The target is a LuxR family transcriptional regulator from Bacteroidota.

Target sequence: MSLNKSASRYMVAIADDHRLVAESLSHLINDIPGFEVILIGSNGKVLLDKLANSPTLPDIAILDINMPEMNGVATARQLSETYPNIRLLALSMNDDETSVIQMIRSGCRGYLLKDCTQSELQRAMTEILERGFYYSDFVTGKLIHTIHKEEKNPDQLVRLTEREMEFLKYAASEMTYKEIANSMKLSERTIDGYREALFEKLQVKSRVGLVLFAIRAGWVKADRT

Starting minibinder sequence: MFRVIIQLFQEAIEEAIEDGDDENARGYREARRIQRRVARARRKEEKLRLLREIREILLEMYGELGNQEAFDYIILIDIVLRAIERQ

In silico complex, binder last:
Amino acid sequence: MSLNKSASRYMVAIADDHRLVAESLSHLINDIPGFEVILIGSNGKVLLDKLANSPTLPDIAILDINMPEMNGVATARQLSETYPNIRLLALSMNDDETSVIQMIRSGCRGYLLKDCTQSELQRAMTEILERGFYYSDFVTGKLIHTIHKEEKNPDQLVRLTEREMEFLKYAASEMTYKEIANSMKLSERTIDGYREALFEKLQVKSRVGLVLFAIRAGWVKADRT
Amino acid sequence: MFRVIIQLFQEAIEEAIEDGDDENARGYREARRIQRRVARARRKEEKLRLLREIREILLEMYGELGNQEAFDYIILIDIVLRAIERQ
């Protein structure tokens, strides 16, 4: 434990639409040495309004996923863009896999269930503030479980042309895009077109996303060379 | 899969350099260096140790540098870790 933790006071904001939950969290956090709740918003918009008028910014914001009007995902995205130095911890009443993934991808550096203990909350906040993240085996398990569930009939996910499938299989290999173009007897410009089309169709941003899709579809196995 | 991951890191390095993102380029270079060691390692335990080092680098990039793309690499590394643990 660093000397900084014992001497400093971290400032906390909470966004939760359930007043009793927010008040309970506030009391719980204020009882933890080194932490102080300075802002509470009943939703993302209220929290952002308070932040814009606050003389002091929090070090960490705790966000309820299922807030009305401006949900937790949208709140996390806007906080990450407007206040990049505020760390984000997501709280949820349930372990919905889609919500966990969306919150993490929107900038949350940790995720907890609302039934967590005071010790778990303290640990999560501390690790996020000092190490930049808090992800348990629970979160990792949810990510892996989500991938396995999406190994359903390809027609339920995306319909790909035969040439698109051929490109995807090569993209999930060790080949460069130039090598793929040569193998498919296409120009590199044409390969760029396939890549961009698949990024849009599959809702991925990079080649690693194509590889993850290929694993989910069962075309590539993670345990083979 | 080990060589696929090396290629993915190579492309991530090139993109980070084009974007002028020196810190992310450095992180991906270190991850690629360790991944090459994973590909050469003969023992299961050494592969697992090295993959965990890659995961820590990617987590730091995601957490401290705010690199959203690192998250997908973390998922892939975790999938490979679990696959090797079952061998």

All structures, and every gain, loss or tie described here, were computed rather than measured.

## Design 1: Glu11Trp and Gln87Asn

With Glu11Trp and Gln87Asn, the binder was predicted to underperform its parent, the starting sequence. Trp11 in helix 1 lay against target Glu174, Met175, Thr176 and Arg207, and the terminal Asn87 hydrogen-bonded to target Asp223. These gains may not have repaid the loss of Glu11's salt bridge to target Arg207.

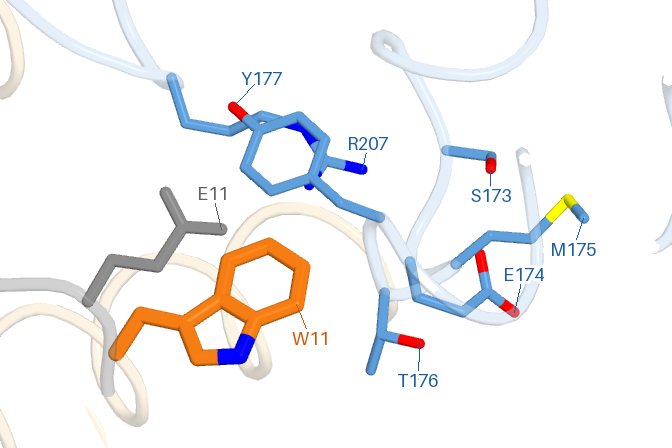
Glu11Trp near target Glu174 and Arg207, with the old side chain gray, the new one orange and target residues blue. Throughout, dashed lines are the polar contacts of just the one model drawn; only those that persist from model to model count as bonds in the text.

## Design 2: Gly66Gln

With Gly66Gln, the binder was expected to bind about as tightly as before. This loop glycine only grazed target Arg109, and glutamine found no lasting partner, so the added side chain apparently contributed little. The parent sequence was kept.

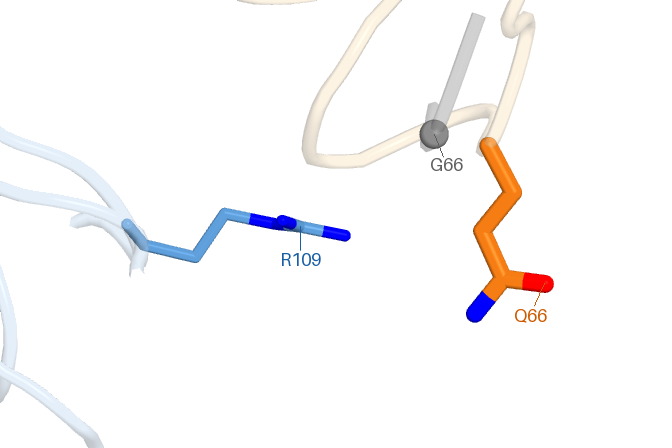
Gly66Gln beside target Arg109.

## Design 3: Met1Asp, Glu11Asp and Glu56Gln

Under Met1Asp, Glu11Asp and Glu56Gln, the modelled interface became far weaker. The binder could not be placed reliably, leaving only the old contacts as clues. Met1 had rested on hydrophobic target Val211, Ile215 and Ala222, poor company for a carboxylate. Shortening Glu11 and neutralizing Glu56 could also have disrupted their respective salt bridges to target Arg207 and Arg131.

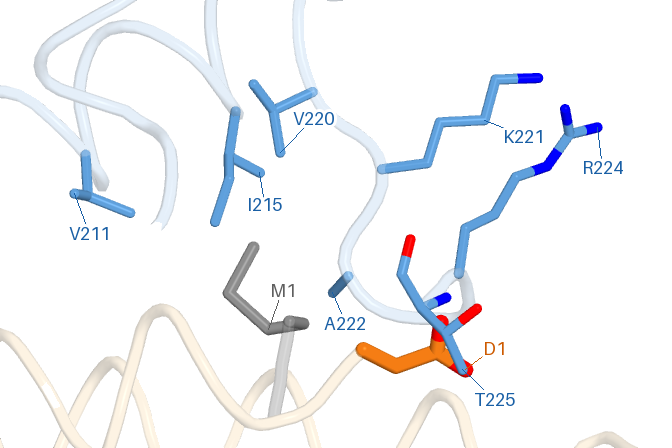
Met1Asp, superimposed on the parent's pose, near target Val211, Ile215 and Ala222.

## Design 4: Gln7Glu, Leu59Met and Tyr73Ile

Carrying Gln7Glu, Leu59Met and Tyr73Ile, the predicted complex appeared far less stable, and its geometry was uncertain. In the parent sequence, Gln7 had touched target Glu174 and Thr176, Leu59 target Phe133 and Tyr135, and Tyr73 target Val208. A new negative charge beside target Glu174 was a plausible liability, but the three effects could not be separated.

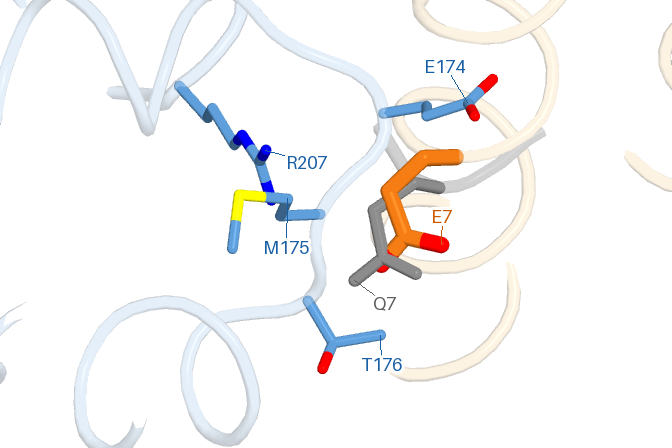
Gln7Glu near target Glu174, Thr176 and Arg207.

## Design 5: Leu8Gln, Leu59Met and Ile79Met

Together, Leu8Gln, Leu59Met and Ile79Met sharply decreased the binder's predicted affinity. No dependable binding mode emerged. Leu8 had nestled against target Arg207, Val208 and Val211, where burying a polar amide would probably be costly. The flexible methionines may also have loosened the fit of position 59 on target Phe133 and Tyr135, and of position 79 on target Ile144.

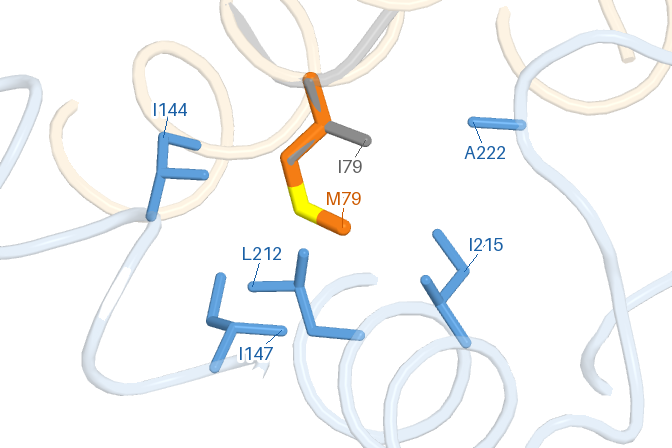
Ile79Met, superimposed on the parent's pose, near target Ile144, Ile147 and Leu212.

## Design 6: Glu69Ile

The Glu69Ile design was predicted to outperform the parent sequence, and replaced it. Glu69 in helix 4 had scarcely reached target Ser206, whereas isoleucine settled against it. Trading a poorly used charge for close packing seemed to outweigh losses elsewhere, including the salt bridge from binder Arg3 to target Glu174.

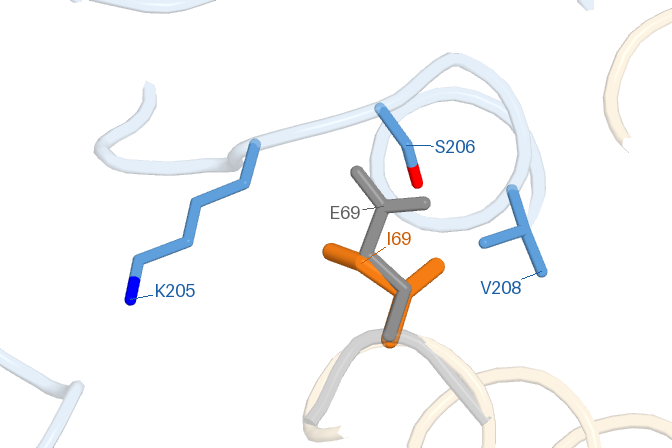
Glu69Ile near target Lys205, Ser206 and Val208, with the earlier binder superimposed on the new pose.

## Design 7: Asp72Arg and Asp78Ala

With Asp72Arg and Asp78Ala, the binder was expected to bind far less tightly. Arg72 stayed against target Val208 and Leu212 but paired with target Glu150, where aspartate had paired with target Arg105. Ala78 gained target Ile144, while binder Ile69 lost target Ser206. Charge reversal near target Arg105 was a likely culprit, though it was not tested alone.

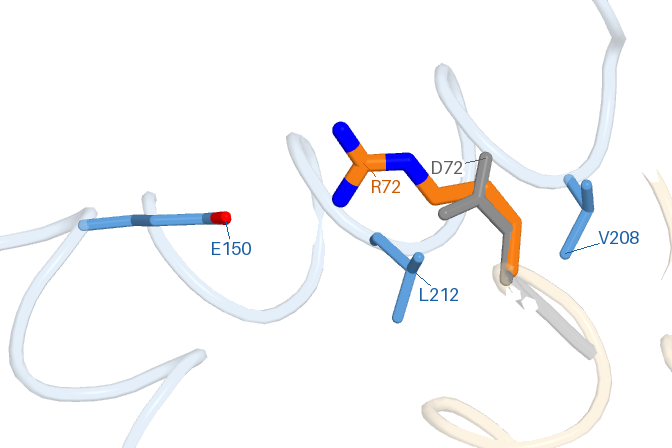
Asp72Arg near target Glu150, Val208 and Leu212, with the earlier binder superimposed on the new pose.

## Design 8: Phe71Ile and Ile79Val

Under Phe71Ile and Ile79Val, the computed interface became weaker. Binder position 71 switched from target Leu143 to Ile104, and Val79 met target Ile215. Binder Ile69 again left target Ser206, suggesting that the smaller, beta-branched side chains had altered how helix 4 was seated.

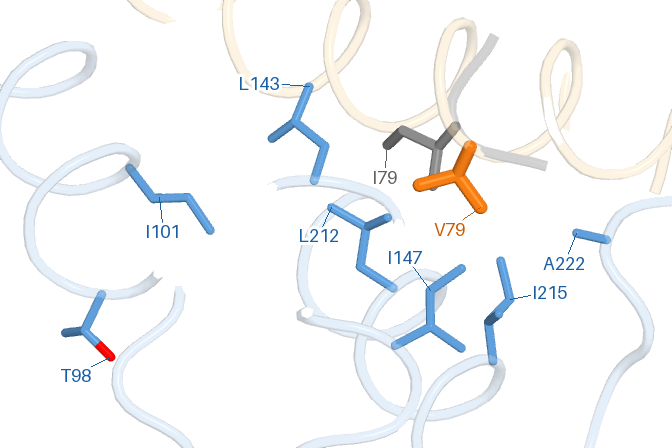
Ile79Val near target Leu212, Ile215 and Ala222.

## Design 9: Glu56Asp, Gly63Phe and Asp78Thr

Carrying Glu56Asp, Gly63Phe and Asp78Thr, the modelled complex appeared more stable, and all three entered the parent sequence. None of these positions had held a steady contact in the previous parent. Now Phe63 in helix 3 spread across target Gly107, Cys108, Arg109, Phe133 and Tyr135, Asp56 formed a salt bridge with target Arg131, and Thr78 touched target Ile144. Binder Arg52 and Arg55 also paired with target Asp137. An aromatic ring covering surface that glycine left bare was an attractive explanation, but the credit belonged to the set.

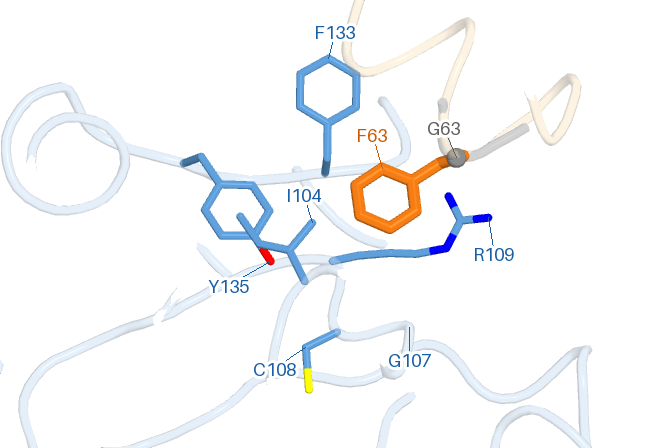
Gly63Phe near target Arg109, Phe133 and Tyr135, with the earlier binder superimposed on the new pose.

## Design 10: Phe2Tyr

The Phe2Tyr design was predicted to perform like the parent sequence, and was not retained. Phe2 had leaned on Thr225, the target's last residue, while tyrosine merely brushed target Arg224. This edge of the interface seemed to matter little.

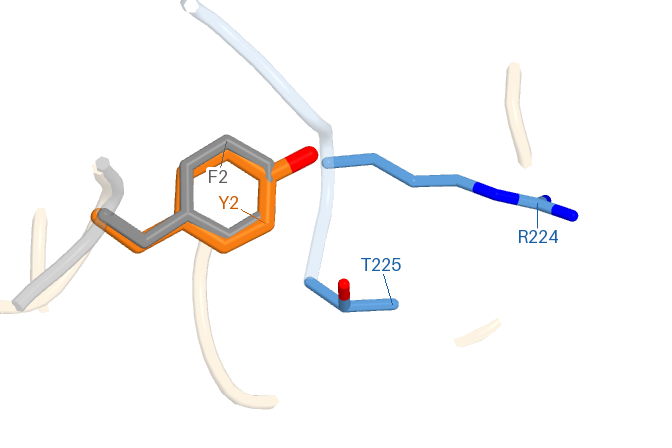
Phe2Tyr beside target Arg224 and Thr225.

## Design 11: Val4Ile and Gln7Arg

With Val4Ile and Gln7Arg, binding was expected to be about as tight, and the parent sequence stood. Ile4 kept valine's contacts with target Ser173 and Val211, and Arg7 added a hydrogen bond to the backbone of target Glu174. Binder Met1 and Leu76 both lost target Val211, perhaps offsetting that gain.

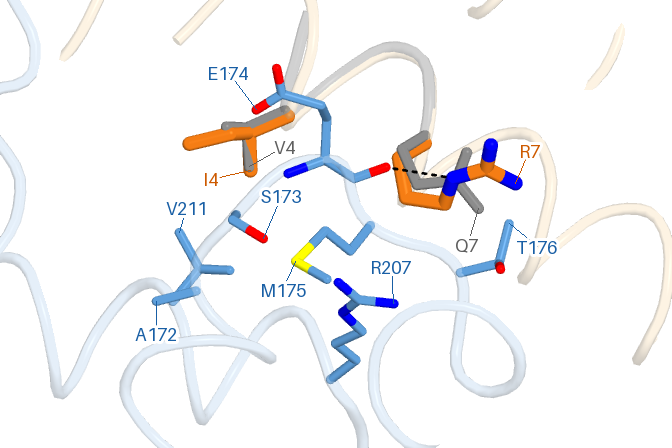
Val4Ile and Gln7Arg near target Ser173, Glu174 and Val211.

## Design 12: Arg55Thr and Leu59Met

Under Arg55Thr and Leu59Met, the predicted interface weakened. Met59 reached target Tyr135 as well as Phe133, but Thr55 kept neither arginine's salt bridge to target Asp137 nor its hydrogen bond to target Thr140. Binder Arg52 also let go of target Asp137, so the loss of this polar network was the likelier cause.

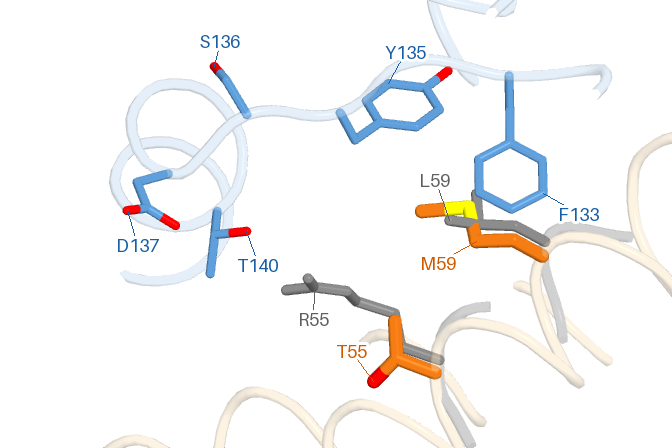
Arg55Thr and Leu59Met near target Phe133, Tyr135, Asp137 and Thr140.

## Design 13: Gln7Arg and Leu59Phe

Carrying Gln7Arg and Leu59Phe, the computed complex appeared more stable, and both substitutions were kept. Arg7 again hydrogen-bonded to the backbone of target Glu174, while Phe59 extended beyond target Phe133 to Tyr135 and Thr140. Since Gln7Arg had been neutral alongside Val4Ile, broader aromatic packing was the more probable source of the gain, although neither substitution was isolated.

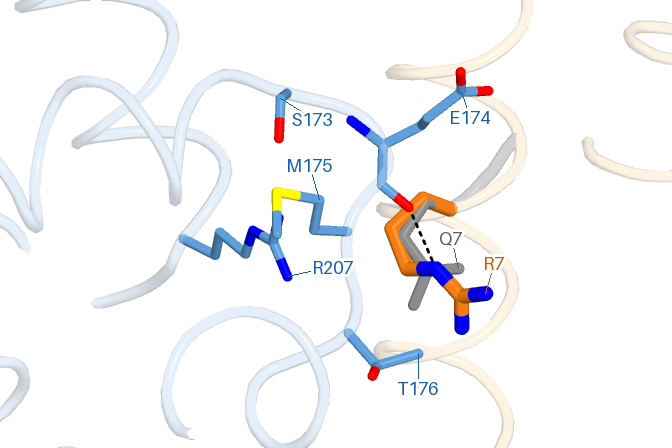
Gln7Arg near target Ser173, Glu174 and Thr176.

## Design 14: Phe59Tyr and Arg82Thr

The Phe59Tyr and Arg82Thr substitutions greatly decreased predicted affinity. Tyr59 held target Phe133 and Tyr135 but lost Thr140, and Thr82 gave up arginine's contact with target Ile144. The added hydroxyl may have fitted poorly at position 59, though these modest contact changes did not fully explain so large a drop.

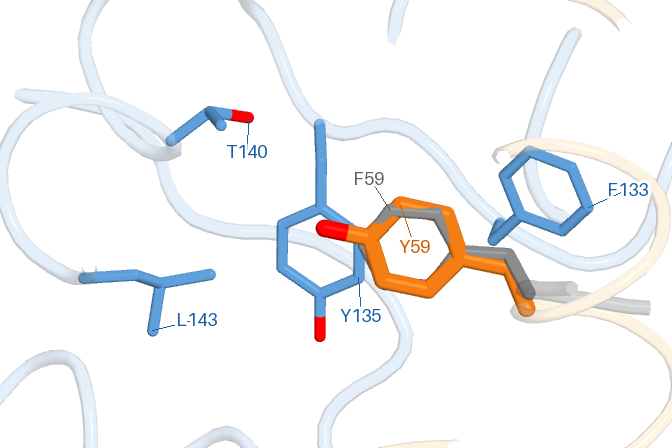
Phe59Tyr among target Phe133, Tyr135, Thr140 and Leu143.

## Design 15: Phe59Leu and Ile69Glu

With the reversions Phe59Leu and Ile69Glu, the binder was predicted to fall far short of the parent sequence. Leu59 no longer reached target Thr140, and Glu69 only skimmed target Lys205, where isoleucine had lain against both Lys205 and Ser206. This agreed with the earlier gains and supported a role for nonpolar packing at these positions.

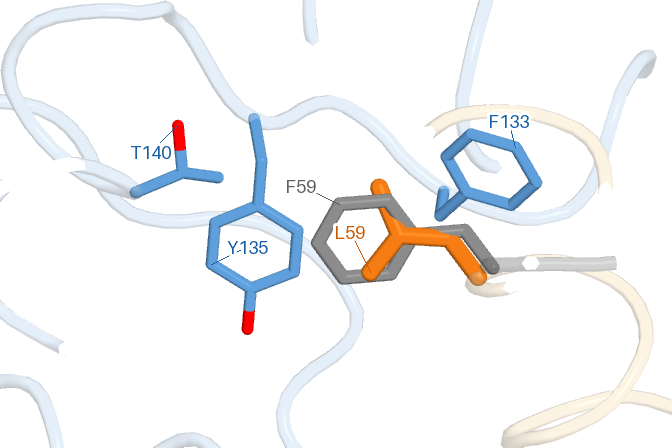
Phe59Leu beside target Phe133, Tyr135 and Thr140.

## Design 16: Phe71Leu and Thr78Ser

With Phe71Leu and Thr78Ser, the binder was expected to bind more tightly, and it became the parent sequence. Leu71 kept target Ile104 and Arg105 and added Ile101, while Ser78 retained target Thr140 but released Ile144. Binder Phe59 gained target Ile104, and binder Ile75 gained target Ile101. The smaller pair may have let helices 3 and 4 settle closer. Shape probably mattered too, since isoleucine at 71 had fared worse, albeit alongside Ile79Val.

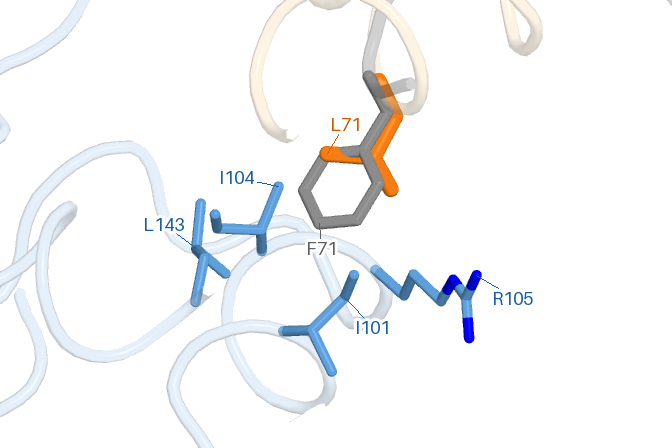
Phe71Leu among target Ile101, Ile104, Arg105 and Leu143.

## Design 17: Leu8Lys and Ile79Phe

Under Leu8Lys and Ile79Phe, the modelled interface became weaker. Lys8 hydrogen-bonded to the backbone of target Ser173 but abandoned leucine's seat on target Arg207, Val208 and Val211, and binder Met1 lost much of its grip. Phe79 kept target Ile144 and traded Ile147 for Ile215. As with Leu8Gln, a polar side chain seemed ill suited to position 8, though neither was tried alone.

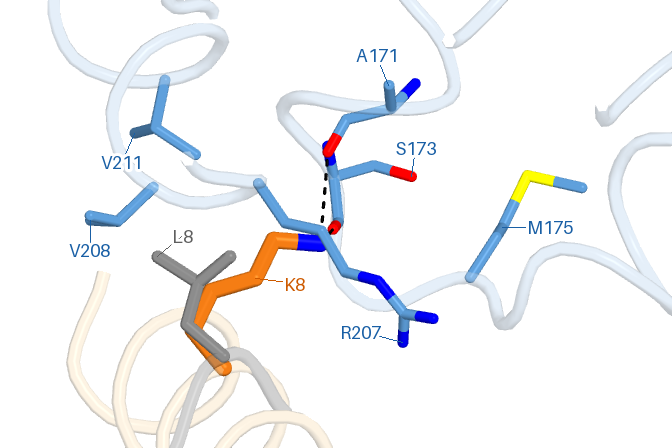
Leu8Lys near target Ser173, Arg207, Val208 and Val211.

## Design 18: Arg7His and Ile69Met

Carrying Arg7His and Ile69Met, the predicted complex appeared less stable. His7 touched target Thr176 and hydrogen-bonded to target Arg207, while Met69 kept isoleucine's partners, target Lys205 and Ser206. Losing arginine's positive charge and backbone hydrogen bond at target Glu174 may have hurt, as may methionine's greater flexibility.

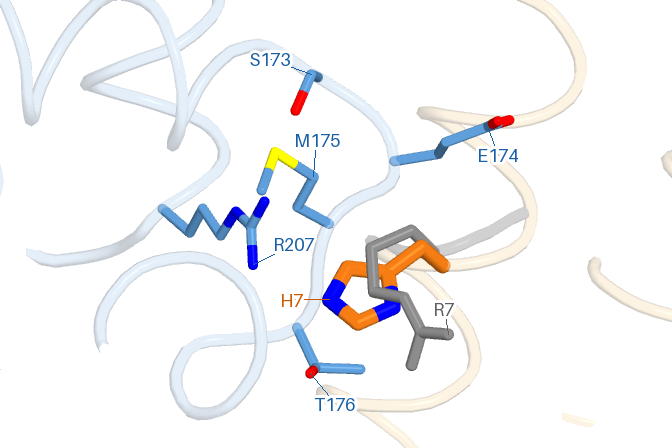
Arg7His near target Glu174, Thr176 and Arg207.

## The resulting binder

Design 16 was the best overall, and was predicted to bind far better than the starting sequence, with a confidently modelled interface. It carried Gln7Arg, Glu56Asp, Leu59Phe, Gly63Phe, Glu69Ile, Phe71Leu and Asp78Ser.

Final sequence: MFRVIIRLFQEAIEEAIEDGDDENARGYREARRIQRRVARARRKEEKLRLLREIRDILFEMYFELGNQIALDYIILISIVLRAIERQ

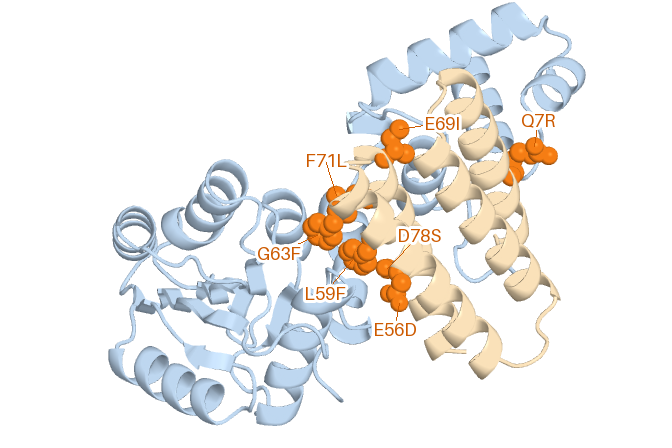
The final complex, with the target pale blue, the binder pale orange and side chains that differ from the start as orange spheres.

## What the target wants

The predictions favored broad nonpolar packing from three binder helices. In helix 1, Val4 and Leu8, helped by the preceding Met1, covered the patch around target Val211. In helix 3, Phe59 and Phe63 met target Phe133 and Tyr135. Helix 4 did best with aliphatic side chains: Ile69 on target Lys205 and Ser206, Leu71 on target Ile101 and Ile104, Ile75 and Leu76 around target Leu212, and Ile79 on target Ile144 and Ile147.

Around this core, the models favored complementary charges: binder Arg7 by target Glu174, binder Glu11 at target Arg207, binder Arg52 and Arg55 at target Asp137, and binder Asp56 at target Arg131. Binder positions 2 and 66 were indifferent to the substitutions tried.

Mostly on the evidence of combined substitutions, the predictions argued against polar or charged residues at binder positions 1, 8 and 69, an acid at 7, arginine at 72, tyrosine at 59, replacing Glu11, and shortening Arg55 or Arg82. They favored filling unused surface while preserving the hydrophobic core and the charge pairs around it.